Student: What chemical problem does this site pose for a binder?

Tutor: The target, a LytTR family transcriptional regulator from the Chryseobacterium group, presents aromatic and aliphatic side chains mixed with charged and polar ones. A binder has to cover the greasy parts without leaving the polar groups stranded. Structures and outcomes here all reflect a model's predictions, not laboratory measurements.

Student: We have a nanobody, numbered sequentially along its chain, as is the target.

The target sequence is: MINHEDIKLNLDEIFRINTMKDYIIIYTVTRKLIVHQTMKSIMEKINLENFIRVHNSHIISLNHLQSVGKNSIVVANERIPVSEKYKAFLTEFIDRFK

The starting nanobody is: QVQLVESGGGLVQSGDSLRLSCTASGRNLVNFAMGWYRQAPGKRRELVADIYNEDLINYADSVKGRFTISRDNTKDTVYLQMNSLKPEDTAVYYCNARDLLDAGDYWGKGTQVTVSS

What happens with A33G in CDR1 and L101T in CDR3?

Tutor: Predicted binding is much weaker. In the starting design, binder Ala33 rests on target Phe97, while Leu101 fits among the target's Met43, Leu48, Phe51 and Ile59. The variant has no reliable pose. Both substitutions remove hydrophobic surface, a plausible cause, but their effects cannot be separated.

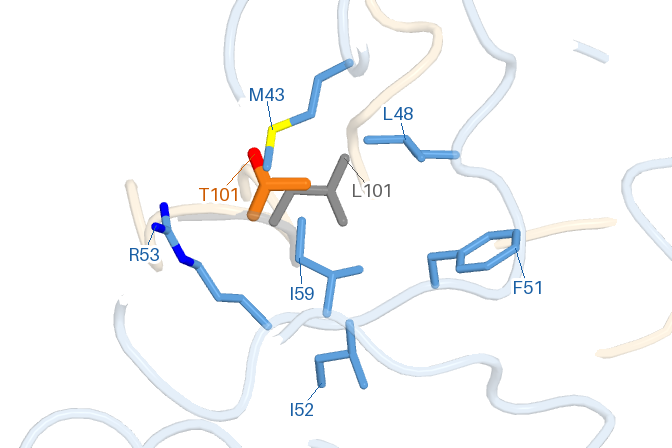
L101T is shown by Met43, Leu48, Phe51 and Ile59, with the old side chain gray, the new one orange and target residues blue. Throughout, dashed lines are the polar contacts of just the one model drawn; the discussion ignores those that don't recur across predictions.

Student: What about V30S, in CDR1?

Tutor: Predicted binding is essentially unchanged. Valine lies against Asn47 in a target loop; serine hydrogen bonds to it and touches neighboring Glu49. Meanwhile, binder Asn53 loses its hydrogen bond to target Asn50, so gain and loss may cancel. The starting design remains the current lead.

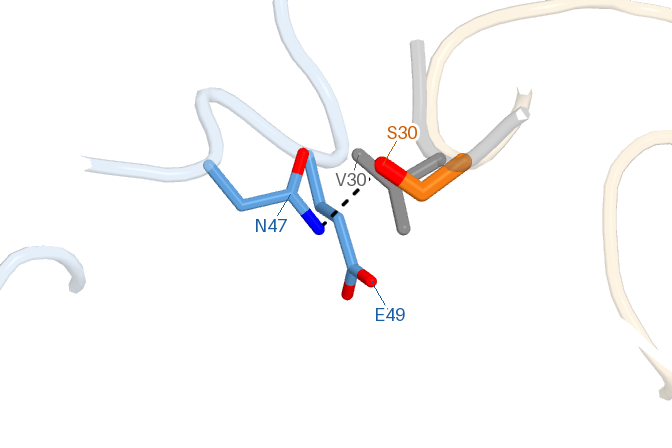
V30S is shown beside target Asn47 and Glu49.

Student: And L56I, in CDR2?

Tutor: It sharply reduces predicted binding. Leucine leans on target Phe97, but with isoleucine the complex cannot be placed with confidence. The two are isomers, so shape is the likely issue: isoleucine branches right beside the backbone, which may strain this loop.

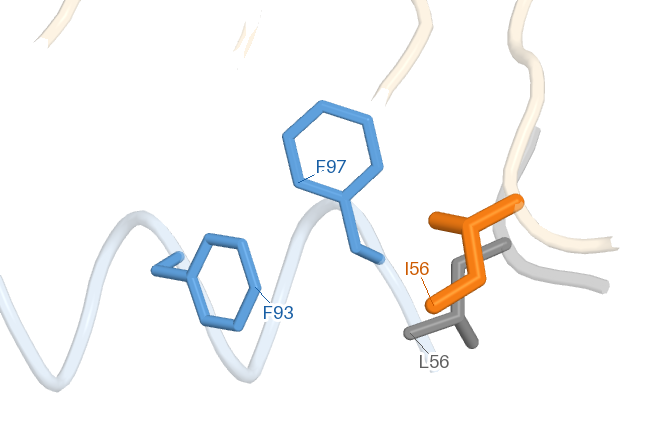
L56I is shown near target Phe93 and Phe97.

Student: How does I51R in CDR2 fare together with R98G in CDR3?

Tutor: Predicted binding falls steeply, and no dependable pose emerges. Binder Ile51 only grazes target Phe97, whereas Arg98 forms a salt bridge with target Glu92, despite the like charge of target Arg96 nearby. Glycine cannot make that bridge, and the new arginine could disturb the nanobody's own packing. Either might be responsible.

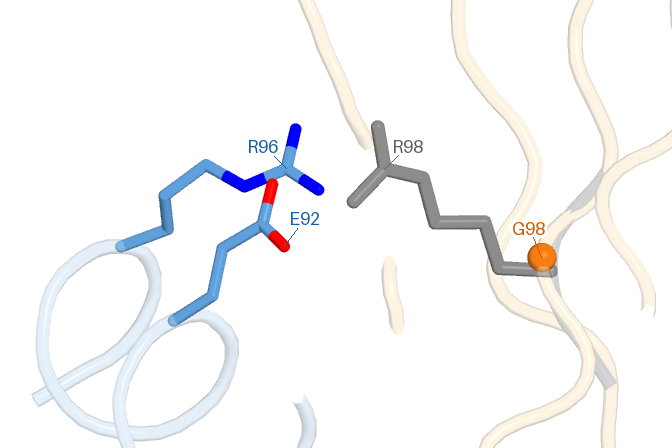
R98G, laid onto the earlier design's pose, is shown with target Glu92 and Arg96.

Student: What does V30Y do?

Tutor: It leaves predicted binding about the same. Tyrosine keeps valine's contact with target Asn47 and extends to Glu49. This polar loop appears to have room for a ring but little to offer it.

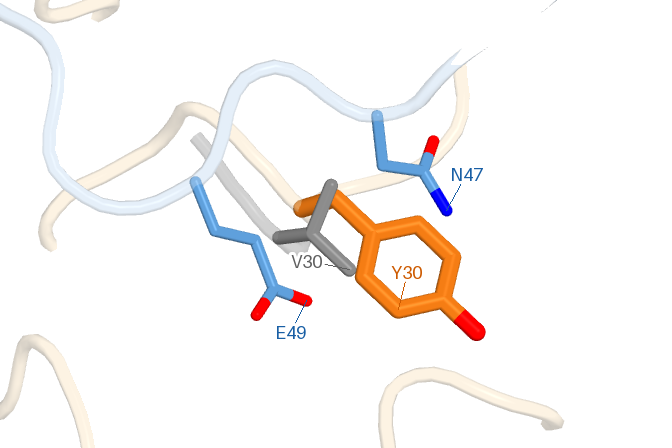
V30Y is shown against target Asn47 and Glu49.

Student: And V30I?

Tutor: Predicted binding holds level. Isoleucine settles against target Glu49 in place of Asn47. With small polar, aromatic and aliphatic residues all comparable, binder position 30 looks like a tolerant rim position. Valine stays.

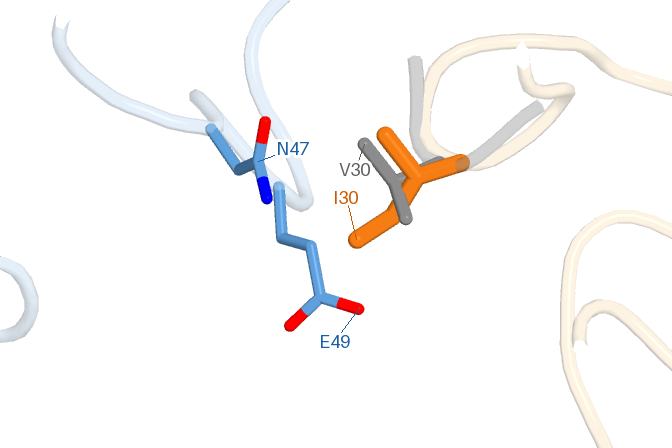
V30I is shown next to target Asn47 and Glu49.

Student: What comes of L101F?

Tutor: Predicted binding is greatly reduced. Leucine occupies the hollow lined by target Met43, Leu48, Phe51 and Ile59, with its backbone hydrogen bonded to target Arg53. Phenylalanine yields no trustworthy pose. Since it is hydrophobic too, the hollow probably selects for size and shape, and a rigid ring fits poorly.

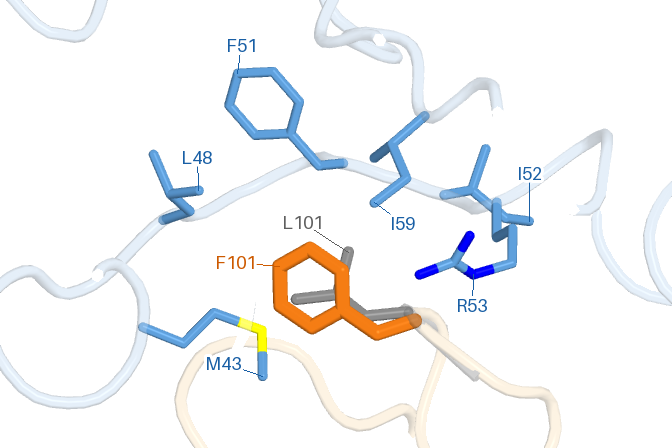
L101F is shown among target Met43, Leu48, Phe51 and Ile59.

Student: How about L56G?

Tutor: Predicted binding is much stronger, and this design becomes the current lead. Glycine gives up nearly all of leucine's contact with target Phe97. Elsewhere, binder Asn28 gains a hydrogen bond to target Asn47. Binder Tyr52 shifts its hydrogen bond from the backbone of target Asn50 to the side chain and stops packing there, while binder Asn53 loses its bond to that residue. These exchanges don't clearly explain so large a gain; perhaps glycine lets CDR2 settle more comfortably.

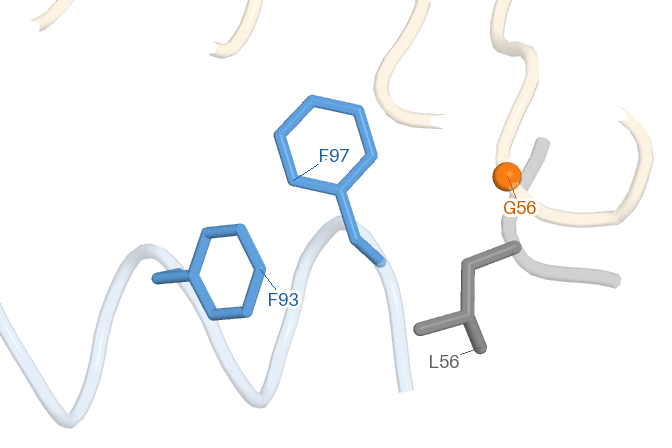
L56G is shown near target Phe93 and Phe97.

Student: On that background, what does Y52F in CDR2 do?

Tutor: It weakens predicted binding greatly. Tyrosine packs against target Phe93 and Phe97 and hydrogen bonds to Asn50. Phenylalanine keeps both aromatic neighbors and adds packing on target Asn50 and Leu62, but has no hydroxyl for the bond. That polar anchor seems to be worth more than the extra packing.

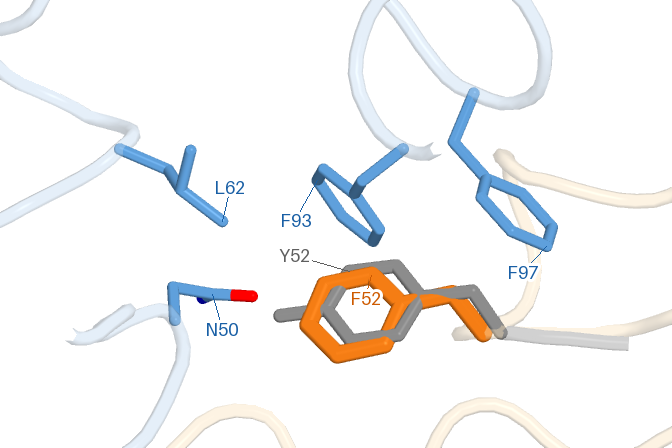
Y52F is shown with target Asn50, Leu62, Phe93 and Phe97.

Student: What about V30S paired with N31T, both in CDR1?

Tutor: Predicted binding is reduced. In the current lead, binder Asn31 hydrogen bonds to the backbone of target Leu48, Asn50 and Phe51; threonine merely rests on Leu48. Binder Ser30 gains a hydrogen bond to target Asn47 as Asn28 loses its own. V30S was neutral earlier, so threonine is the likelier cause, though the pair doesn't establish that or show that the lost bonds are to blame.

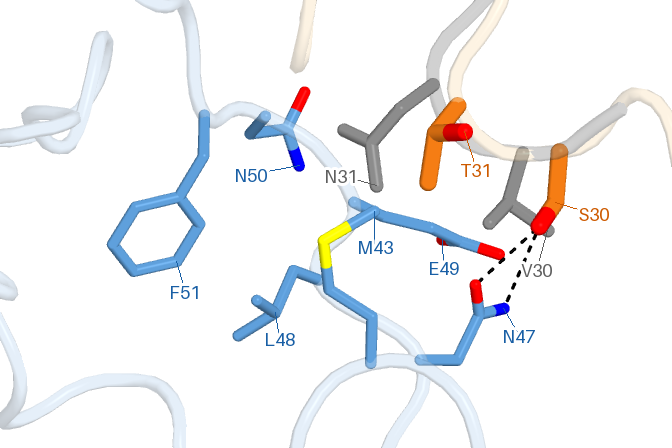
N31T and V30S are shown along the target stretch from Asn47 to Phe51.

Student: And G56E with L100I, in CDR2 and CDR3?

Tutor: Predicted binding is far weaker, with no credible pose. Binder Leu100 packs against target Ile52, Phe89 and Phe93 and pairs its backbone with that of Arg53, on a target strand. Isoleucine could upset that fit, while glutamate replaces flexible Gly56 with a charge near target Phe97. Neither is tested alone.

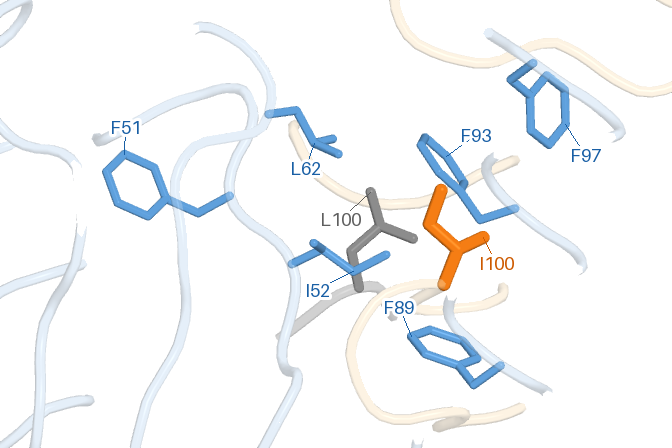
L100I, laid onto the earlier design's pose, is shown with target Ile52, Phe89 and Phe93.

Student: How does I51L with L101D turn out?

Tutor: There is a large drop in predicted binding, and the pose becomes uncertain. Binder Ile51 hardly reaches the target, but Leu101 sits against target Met43, Phe51 and Ile59. Burying aspartate's charge there should be costly, making it the stronger suspect, although I51L may contribute.

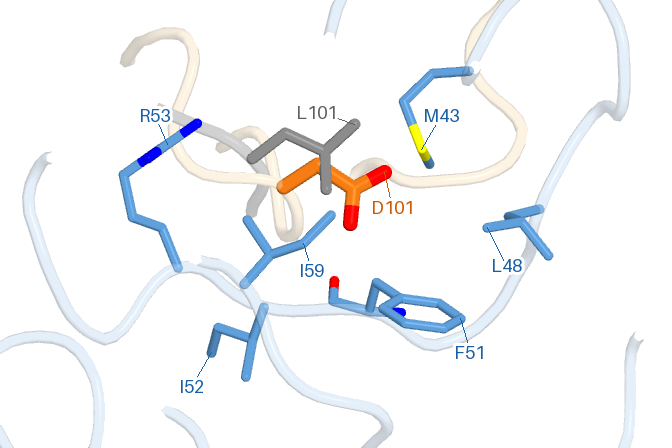
L101D, laid onto the earlier design's pose, is shown by target Met43, Phe51 and Ile59.

Student: What happens when V30S accompanies A33L?

Tutor: Predicted binding is weaker. Leucine at binder position 33 reaches target Phe89, Phe93 and Arg96 but gives up alanine's contact with Phe97, and Ser30 hydrogen bonds to target Glu49. Binder Asp50 also leaves Phe97, and binder Asn28 and Asn31 lose hydrogen bonds to target Asn47 and Leu48, respectively. Leucine may nudge the interface out of position, but it isn't isolated here.

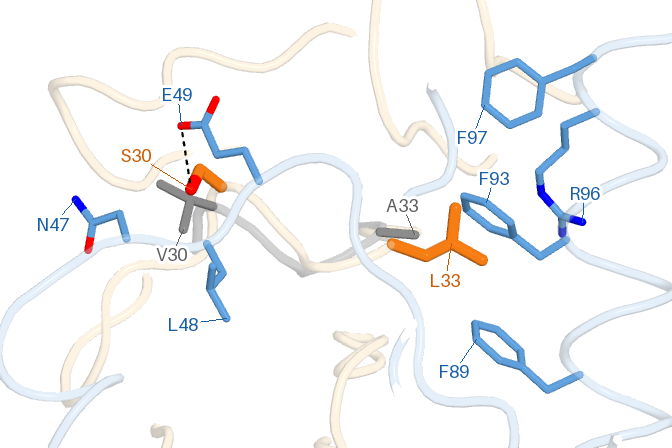
V30S and A33L are shown with target Glu49, Phe89, Phe93, Arg96 and Phe97.

Student: And A33W with D105E, in CDR1 and CDR3?

Tutor: Predicted binding is improved, and both substitutions enter the current lead. Tryptophan keeps the contact with target Phe97 and spreads over Phe89, Glu92, Phe93 and Arg96, all on a helical face. Binder Tyr52 adds packing on target Asn50 and Leu62, though binder Asn28 loses its hydrogen bond. A broad ring suits phenylalanines and the long stems of charged side chains. Neither residue at binder position 105 makes a lasting contact, so tryptophan is the likely contributor, though that is an inference.

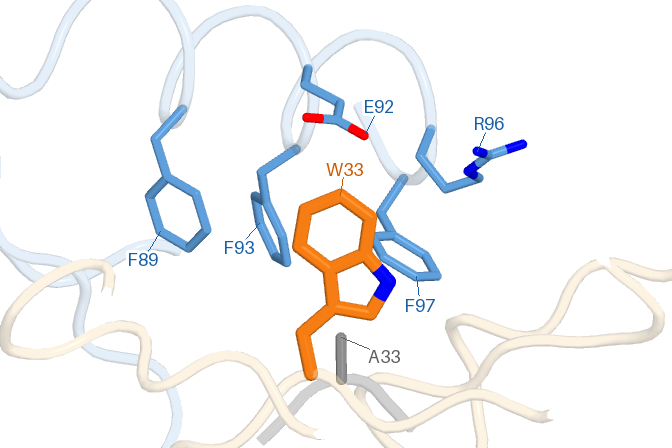
A33W is shown over target Phe89, Glu92, Phe93, Arg96 and Phe97.

Student: What do N31Y and R98Y do together?

Tutor: They reduce predicted binding severely, leaving no convincing pose. In the current lead, binder Asn31 hydrogen bonds to the backbone of target Leu48, and binder Arg98 lies on target Phe89 while forming its salt bridge to Glu92. Tyrosine might crowd the loop at the first position and cannot supply the charge at the second.

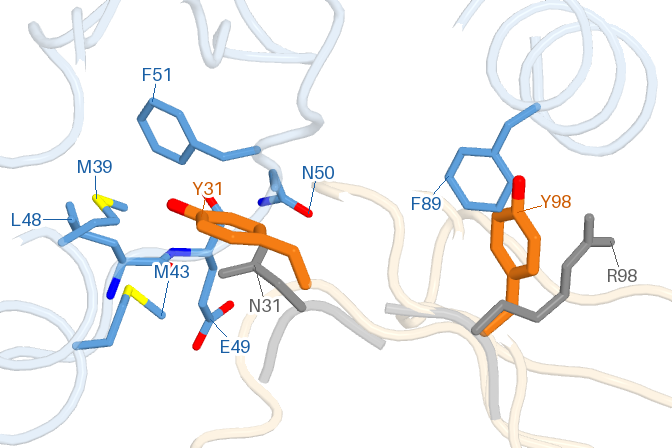
N31Y and R98Y, laid onto the earlier design's pose, are shown with target Leu48, Asn50 and Phe89.

Student: What about W33K with D102L in CDR3?

Tutor: Predicted binding is much reduced, and the complex has no well-defined pose. Lysine would replace the ring covering target Phe89, Phe93 and Phe97 with a thin chain, charged like nearby target Arg96. Binder Asp102 only brushes target Arg53 and Tyr86. That points toward W33K, without clearing D102L.

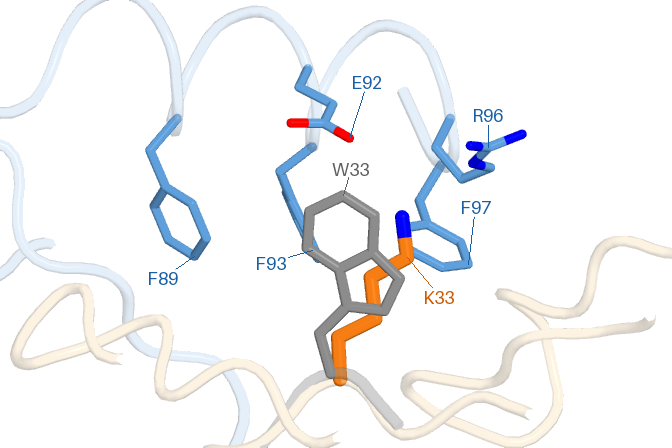
W33K, laid onto the earlier design's pose, is shown with target Phe89, Phe93, Arg96 and Phe97.

Student: And N31S with G56M?

Tutor: Predicted binding is stronger, so the current lead takes both. Serine gives up asparagine's hydrogen bond to the backbone of target Leu48 and scarcely touches it, while methionine restores packing on target Phe97. Binder Leu101 regains contact with target Leu48. On the other hand, binder Tyr52 loses its bond to the side chain of target Asn50, though it bonds to that residue's backbone. Binder Asn58 loses a hydrogen bond to target Arg96, and binder Arg98 sits close to that like charge again. Flexible, unbranched methionine may reach Phe97 without straining CDR2, but the credit cannot be divided between the substitutions.

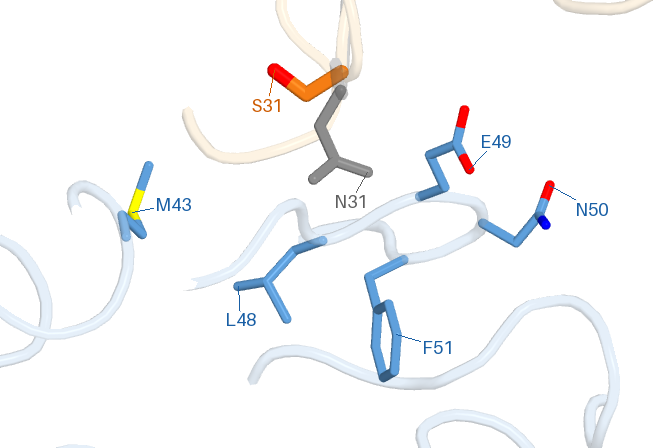
N31S is shown beside target Leu48, Glu49, Asn50 and Phe51.

Student: Which design is best overall?

Tutor: That last one, which differs from the start by N31S, A33W, L56M and D105E. Its predicted binding is far stronger than the starting design's, and its interface is modelled with confidence.

Its sequence is: QVQLVESGGGLVQSGDSLRLSCTASGRNLVSFWMGWYRQAPGKRRELVADIYNEDMINYADSVKGRFTISRDNTKDTVYLQMNSLKPEDTAVYYCNARDLLDAGEYWGKGTQVTVSS

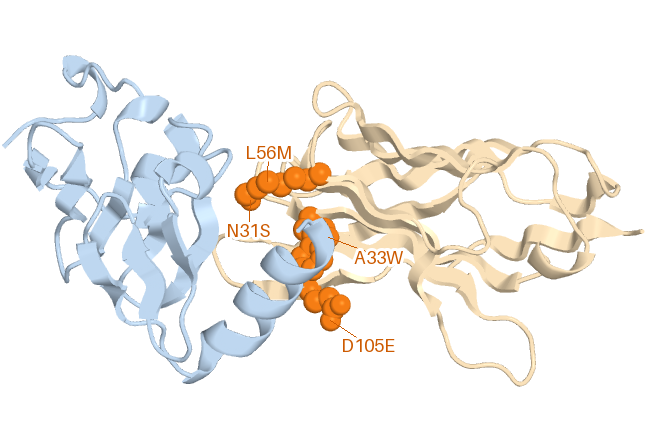
The final complex is shown with the target pale blue, the binder pale orange and the side chains that differ from the start as orange spheres.

Student: So what does this target want from a binder?

Tutor: The predictions favor well-fitted hydrophobic side chains supported by polar anchors. In CDR3, Leu101 fills the hollow by target Met43, Leu48, Phe51 and Ile59, and Leu100 meets target Ile52, Phe89 and Phe93. Both use their backbones to hydrogen bond with target Arg53, while binder Ala103 rests on target Tyr86 and Phe89.

Over the target's helical face, they favor a broad aromatic at binder position 33 and tyrosine at 52, whose hydroxyl can reach target Asn50. The best design also keeps opposite charges paired: binder Asp50 with target Arg96, and binder Arg98 with target Glu92. Binder position 56 does best with glycine or methionine, position 31 accepts serine, and position 30 is permissive.

The clearest things to avoid are phenylalanine at binder position 101 or 52 and isoleucine at 56. On weaker evidence, from paired substitutions, the predictions also disfavor polar residues at 101, glycine, leucine or lysine at 33, threonine or tyrosine at 31, and removing the charge at 98.